Researcher: The target is a helix-turn-helix protein from Eubacteriales: MNYKLNTELIKSKMLQKGYSITKLASISQISKSTAARAVKGQGTPRPKTIYKISKSLDIDIKEITL

The starting binder is a nanobody: QVQLQESGGGLVQPGGSLRLSCAASGFTFSNYLMSWVRQAPGEGREWVSSIGKDDRSTYYADSVKGRFTIARDNVKNTLYLLMDSLKSDDTAVYYCARFDVESTYFKVSWGQGTQVTVSS

Predicted structure:
Amino acid sequence: MNYKLNTELIKSKMLQKGYSITKLASISQISKSTAARAVKGQGTPRPKTIYKISKSLDIDIKEITL
Amino acid sequence: QVQLQESGGGLVQPGGSLRLSCAASGFTFSNYLMSWVRQAPGEGREWVSSIGKDDRSTYYADSVKGRFTIARDNVKNTLYLLMDSLKSDDTAVYYCARFDVESTYFKVSWGQGTQVTVSS
């Protein structure tokens, strides 16, 4: 399966929660650069990163990827 | 400068419908996820709905799913919110919003808002 993130859903949930990239990184326990790339849809995120972001934003794991 | 101007609010009865519009200028509208956020008296702002850049992905708060429809016209640079089956709990000022997600701090551009009042 290609791990392409649903960045529109991620951004929508960030707005809902009031999260900057910095706050998302902190809550997800990932680096700011990793969070920024995920939000921009850049690179190929590791499964652990996808899981951490999905939990931070209350997104079902099946919905966070395209 | 980012400018967002909401319109279309008004007084309606429960069960009624309204269409809100937001005219956008000062940025490339089609490149941004756009959102509606509302604020009831004495409360914080509550996210309502978002629509992706290509009007293909729509997202709704649970409280409005099935009743509200977000849409965009990238030629006219206009965001819409079609509100059906309105309830008293929908009474709020509705804001058009552009989330600047790449900012290191939480940054949102807002319009002045349009008042929606649902009462019998």
């Amino acid at each position: 399966m290609n791990y392409k993130l649903n960045t529109e859903l991620i951004k929508s949930k960030m707005l809902q929660k009031g999260y900057s990239i910095t706050k998302l990184a902190s809550i997800s326990q990932i680096s700011k650069s990793t969070a920024a790339r995920a939000v921009k849809g850049q690179g190929t995120p590791r499964p652990k990163t996808i899981y951490k972001i999905s939990k931070s934003l209350d997104i079902d794991i099946k919905e966070i990827t395209l | 400068q980012v400018q967002l101007q909401e319109s279309g609010g008004g007084l309606v009865q429960p069960g009624g419908s309204l269409r809100l519009s937001c005219a956008a200028s000062g940025f490339t509208f089609s490149n941004y996820l756009m959102s509606w956020v509302r604020q009831a008296p004495g409360e914080g702002r509550e996210w309502v709905s978002s629509i992706g850049k290509d009007d293909r992905s729509t997202y709704y708060a649970d409280s409005v799913k099935g009743r509200f429809t977000i849409a965009r016209d990238n030629v006219k640079n206009t965001l819409y919110l079609l509100m059906d089956s309105l309830k008293s709990d929908d009474t709020a000022v509705y804001y058009c919003a552009r989330f600047d997600v790449e900012s290191t701090y939480f940054k949102v551009s807002w319009g002045q808002g349009t008042q929606v009042t649902v009462s019998s």

Where do they meet?

Modeller: Mostly along the target helix running through Glu8, Lys11, Ser12 and Leu15, with the binder's CDR3 loop also reaching target Val39 and Lys40. Numbering is sequential along each chain. The structures and binding effects, however plausible, are computed rather than measured.

Researcher: The first trial puts glycine in place of Ser103 and glutamate in place of Tyr105, in CDR3. Both originals graze target Ser20. Is this worth pursuing for binding?

Modeller: No, it is predicted to bind far worse. The replacements make little contact, binder Val101 leaves target Lys11 and Met14, and binder Asp54 nears the like-charged target Glu8, suggesting an unfavorable shift.

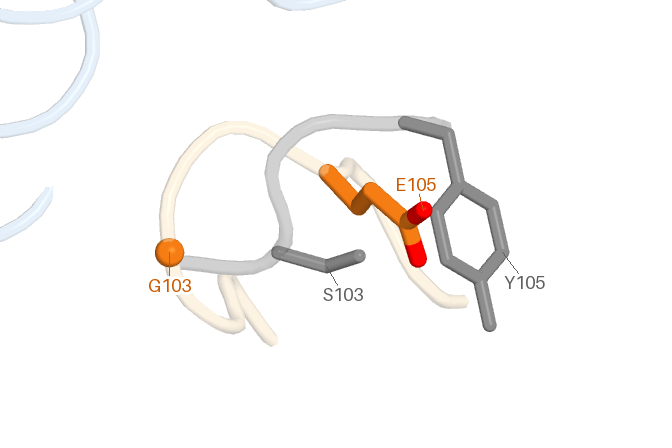
Gly103 and Glu105, with old side chains gray and new orange; target residues, otherwise blue, are too distant to appear. These views use one predicted model apiece and draw its polar contacts as dashes; a bond that most other predictions lack is treated as absent in the text.

Researcher: Would lysine in place of Leu33 in CDR1, with arginine in place of Lys53 in CDR2, change binding? The leucine rests against target Glu8 and Ser12, while Lys53 skims that glutamate.

Modeller: Yes, predicted binding is far weaker, and no reliable pose emerges. Putting a charge where leucine packs may be costly.

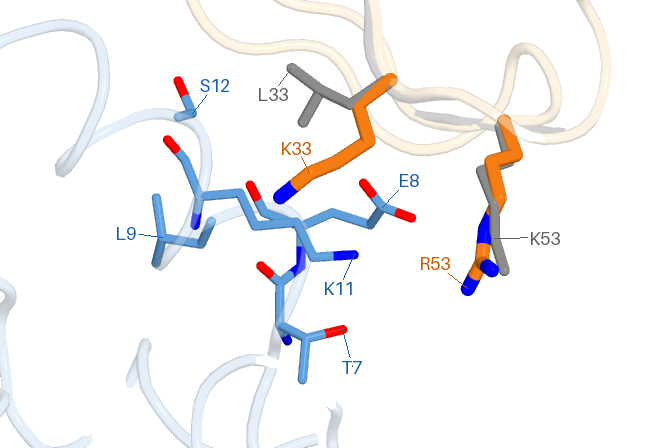
Binder Lys33 and Arg53 overlaid near target Glu8, Lys11 and Ser12.

Researcher: In CDR3, take proline in place of Phe99 and tryptophan in place of Thr104. The phenylalanine contacts target Met14 and Leu15; the threonine brushes target Ser20 and Thr22. Does affinity improve?

Modeller: Yes, predicted affinity improves, making this the incumbent, the design subsequent mutations build on. Pro99 makes little contact, but Trp104 lies against target Lys32, Ser33 and Ala36, and binder Val37 reaches target Leu15. Either mutation could be helping the loop settle.

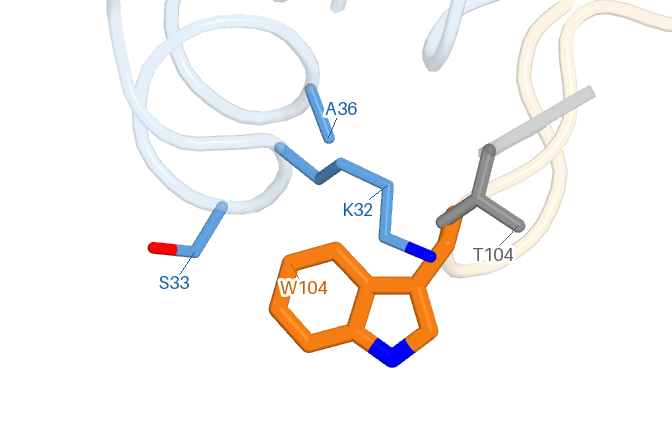
Binder Trp104 with target Lys32, Ser33 and Ala36.

Researcher: Is glycine in place of Ser103, with glutamate in place of Tyr105, worth pursuing on this incumbent? Here the serine's backbone hydrogen-bonds to target Lys40, and the tyrosine grazes target Ile21.

Modeller: Yes, it is now predicted to bind better, and both mutations stay. Gly103 keeps the backbone bond, and binder Leu33 gains target Lys11. The pair's effect evidently depends on positions 99 and 104, perhaps through loop shape.

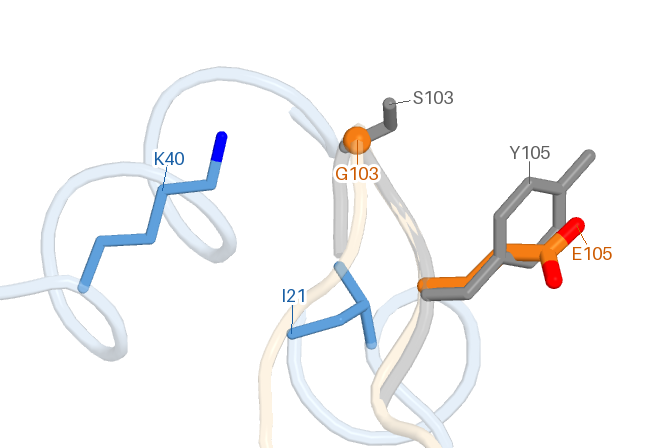
Binder Gly103 and Glu105 with target Ile21 and Lys40.

Researcher: Would threonine in place of both Gly52 and Trp104 alter binding? The CDR2 glycine hardly reaches target Glu8; the tryptophan covers target Ser33 and Ala36.

Modeller: Yes, modelled binding is stronger, and this becomes the incumbent. Thr52 presses against target Glu8, and Thr104 against target Lys32 and Ala36. Filling space at 52 may help, though the two effects aren't separated.

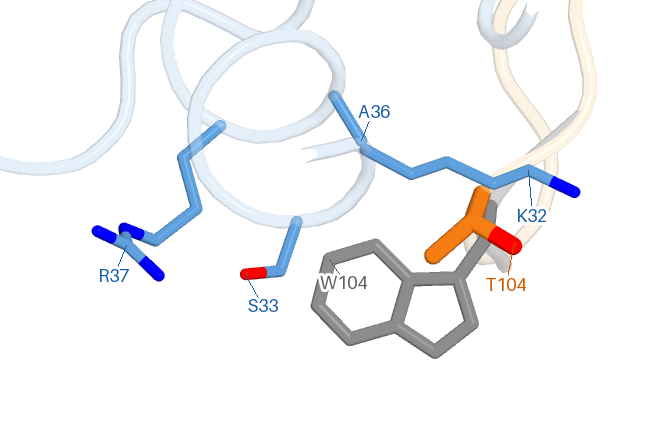
Threonine replacing binder Trp104, with target Lys32, Ser33 and Ala36.

Researcher: Does affinity improve with tyrosine in place of Leu33 and isoleucine in place of Thr52? Both originals contact target Glu8, and the leucine also meets target Lys11 and Ser12.

Modeller: No, computed affinity drops sharply. The pose is uncertain, but larger side chains could crowd the helix.

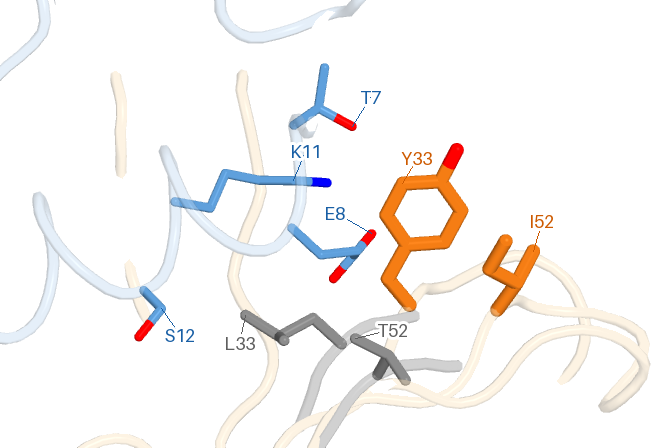
Binder Tyr33 and Ile52 with target Glu8, Lys11 and Ser12.

Researcher: Next is asparagine in place of Ser35, in CDR1, and histidine in place of Pro99. Both originals lightly touch target Leu15. Is that worth pursuing?

Modeller: No, it is expected to bind far worse, with no dependable pose. Added polar bulk near that leucine, or losing proline's rigidity, might be responsible.

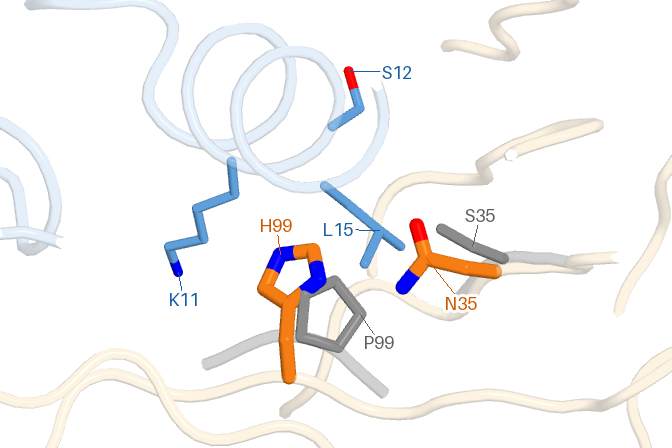
Binder His99 and Asn35 with target Lys11, Ser12 and Leu15.

Researcher: Would asparagine in place of Ser50 and threonine in place of Val101 make a difference? The CDR2 serine hydrogen-bonds to target Ser12; the CDR3 valine sits against target Val39 and Lys40.

Modeller: Yes, predicted binding is much weaker. Asn50 bonds to the backbone of target Ser12, Thr101 moves to target Lys11, and binder Lys53 loses its backbone bond to target Glu8. The interface seems to slip.

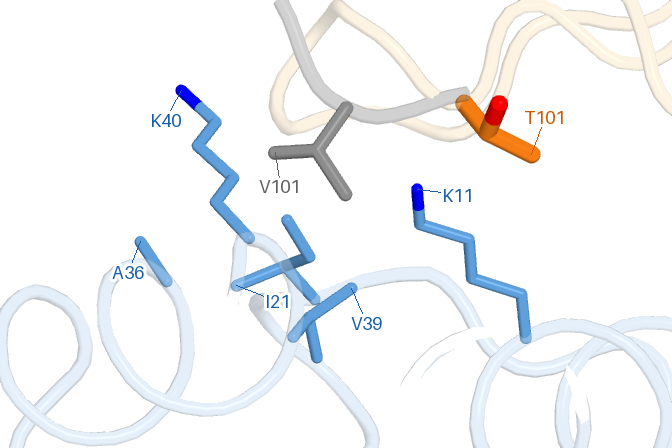
Binder Thr101 with target Lys11, Val39 and Lys40.

Researcher: What about asparagine in place of Ser50 with methionine in place of Ser35? Those serines respectively bond to target Ser12 and skim target Leu15. Does affinity rise?

Modeller: No, modelled affinity falls steeply. Both replacements reach target Leu15, and Asn50 bonds to target Ser12, but binder Leu33 and Val37 lose contacts. The extra bulk may displace them.

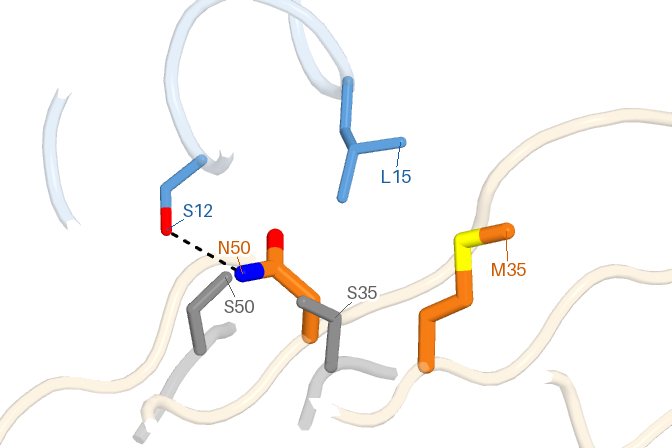
Binder Asn50 and Met35 with target Ser12 and Leu15.

Researcher: Is arginine in place of Thr58, with aspartate in place of Thr104, worth pursuing? Thr58, in CDR2, has no stable target contact; Thr104 meets target Lys32 and Ala36.

Modeller: Not for binding, which is predicted to be about unchanged, so the incumbent stays. Arg58 finds no steady partner and Asp104 retains target Ala36, suggesting little disturbance.

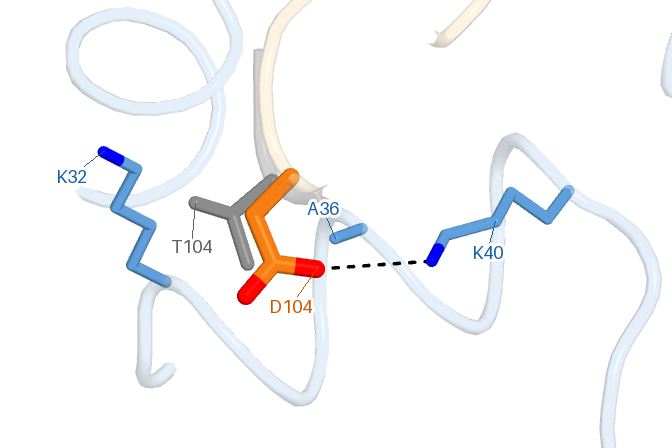
Binder Asp104 with target Lys32, Ala36 and Lys40.

Researcher: Would tyrosine in place of Leu33 and valine in place of Phe106 change binding? The leucine spans target Glu8, Lys11 and Ser12; the CDR3 phenylalanine nestles among target Lys11, Met14, Leu15 and Ile21.

Modeller: Yes, computed binding is far weaker, without a trustworthy pose. Valine probably underfills that largely hydrophobic patch, although Tyr33 is also suspect.

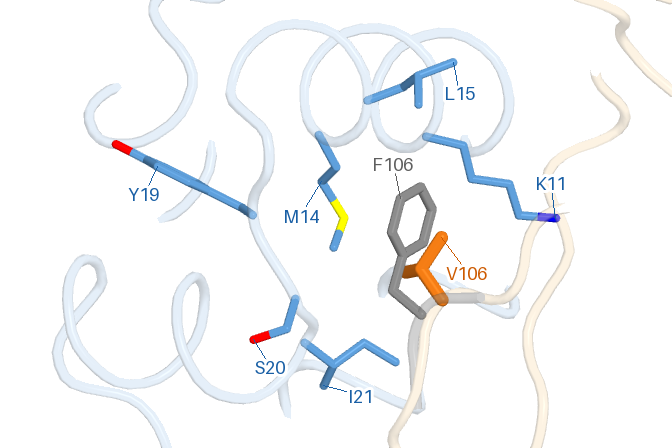
Binder Val106 with target Met14, Leu15 and Ile21.

Researcher: Does affinity improve with isoleucine in place of Tyr59 and methionine in place of Phe106? The CDR2 tyrosine leans on target Leu9, and the phenylalanine fills that same patch.

Modeller: No, predicted affinity drops greatly. Ile59 only brushes the helix, Met106 keeps just target Met14, and binder Val108 and Trp110 lose target Leu15. Hydrophobicity without the rings' shape appears insufficient.

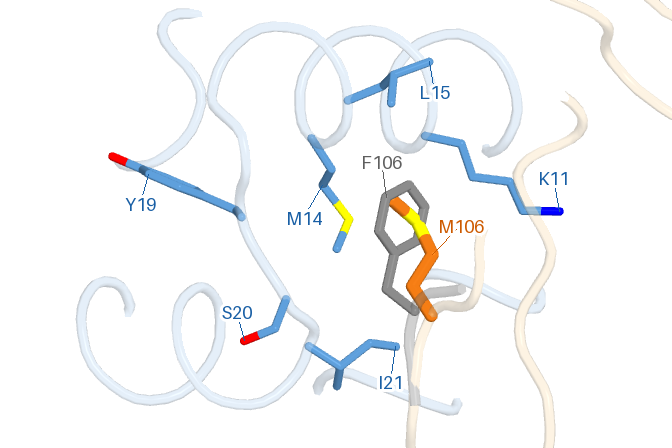
Binder Met106 with target Met14, Leu15 and Ile21.

Researcher: Is arginine in place of Lys53, with aspartate in place of Thr104, worth pursuing? The lysine contacts target Glu8, including through a backbone hydrogen bond; the threonine touches target Lys32 and Ala36.

Modeller: Not for binding; the prediction is essentially level, and the incumbent remains. Arg53 preserves those contacts, which points to Lys33 as the likelier problem earlier. Asp104 forms a salt bridge with target Lys40, perhaps offset by the cost of shedding water.

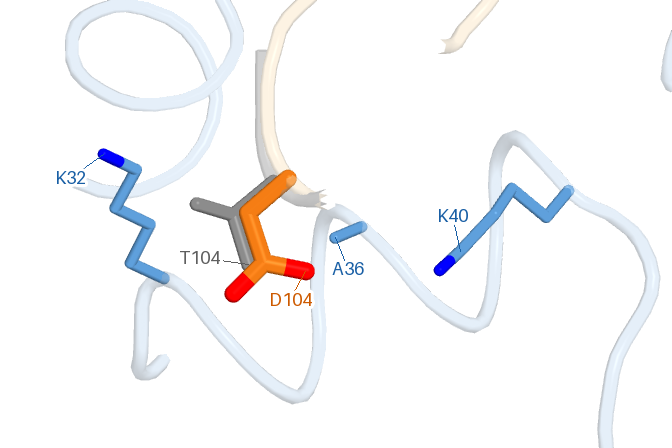
Aspartate replacing binder Thr104, with target Lys32, Ala36 and Lys40.

Researcher: Would histidine in place of Thr52 and glutamate in place of Phe106 affect binding? The originals contact target Glu8 and the hydrophobic patch, respectively.

Modeller: Yes, expected binding is much weaker, and the pose is unresolved. A charge probably suits that patch poorly, and histidine may add crowding.

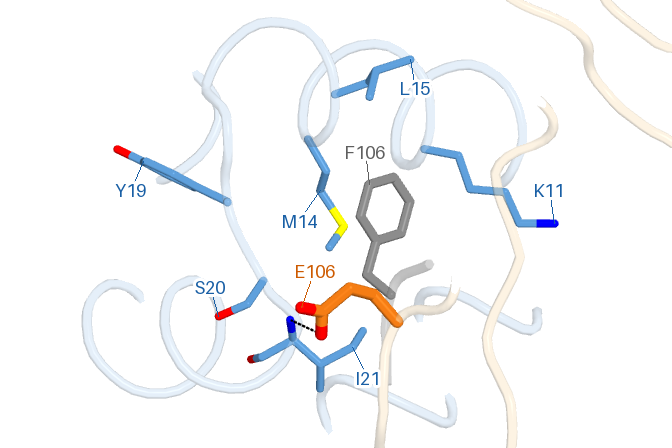
Binder Glu106 with target Met14, Leu15 and Ile21.

Researcher: Does tyrosine in place of Pro99, with alanine in place of Thr104, improve affinity? The proline grazes target Lys11 and Leu15; the threonine meets target Lys32 and Ala36.

Modeller: No, computed affinity falls sharply, with no reliable contacts to explain it. Losing proline might alter the loop, but alanine could contribute too.

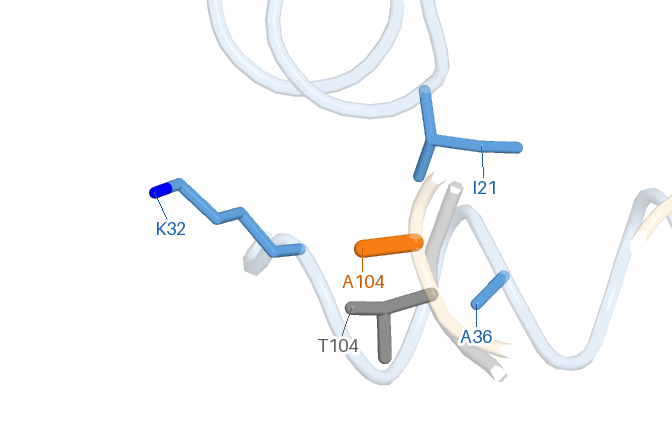
Binder Ala104 with target Ile21, Lys32 and Ala36.

Researcher: Is tyrosine in place of both Val101 and Thr104 worth pursuing? The valine contacts target Val39 and Lys40, the threonine target Lys32 and Ala36.

Modeller: No, it is predicted to bind far worse. Both tyrosines hydrogen-bond to target backbone and touch target Ile21. However, binder Phe106 loses that isoleucine, and binder Glu105 loses a salt bridge to target Lys32. The new contacts may displace better ones.

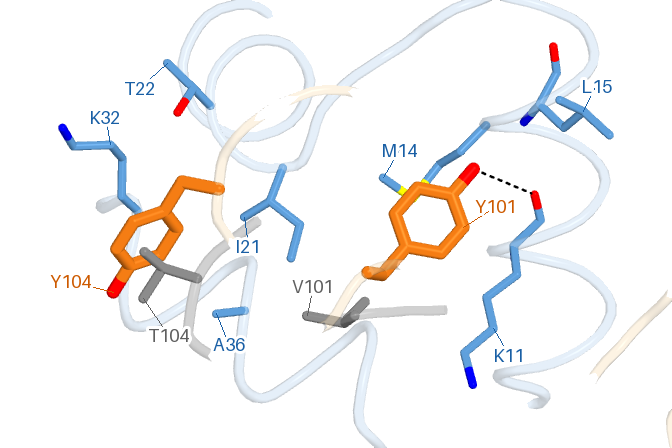
Binder Tyr101 and Tyr104 with target Lys11, Ile21 and Lys32.

Researcher: Which design comes out best?

Modeller: The fifth trial's, carrying Thr52, Pro99, Gly103 and Glu105, with Thr104 restored. It is predicted to bind far better than the start, with a confidently modelled interface: QVQLQESGGGLVQPGGSLRLSCAASGFTFSNYLMSWVRQAPGEGREWVSSITKDDRSTYYADSVKGRFTIARDNVKNTLYLLMDSLKSDDTAVYYCARPDVEGTEFKVSWGQGTQVTVSS

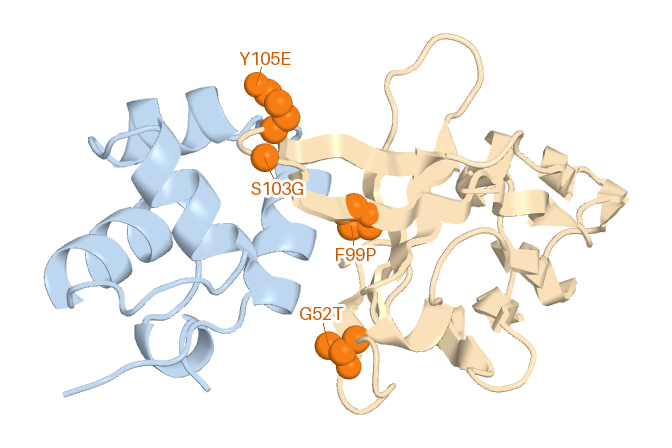
The final complex, target pale blue and binder pale orange, with side chains differing from the start as orange spheres.

Researcher: What does this target want from a binder?

Modeller: The predictions favor hydrophobic cover for target Leu15 from binder Val37, Trp47, Phe106, Val108 and Trp110, with the ring at 106 also reaching target Met14 and Ile21. Around target Glu8 and Ser12, they favor leucine at binder position 33 and small polar side chains at 50 and 52. In CDR3, they favor Pro99, Val101, Gly103 and Glu105 together, holding the loop against target Lys32, Val39 and Lys40.

Binder positions 53, 58 and 104 tolerate some change. The predictions discourage extra bulk at 33, 35, 50 or 101, and replacing Phe106, even when new contacts appear. Because mutations come in pairs, these single-position preferences remain inferences.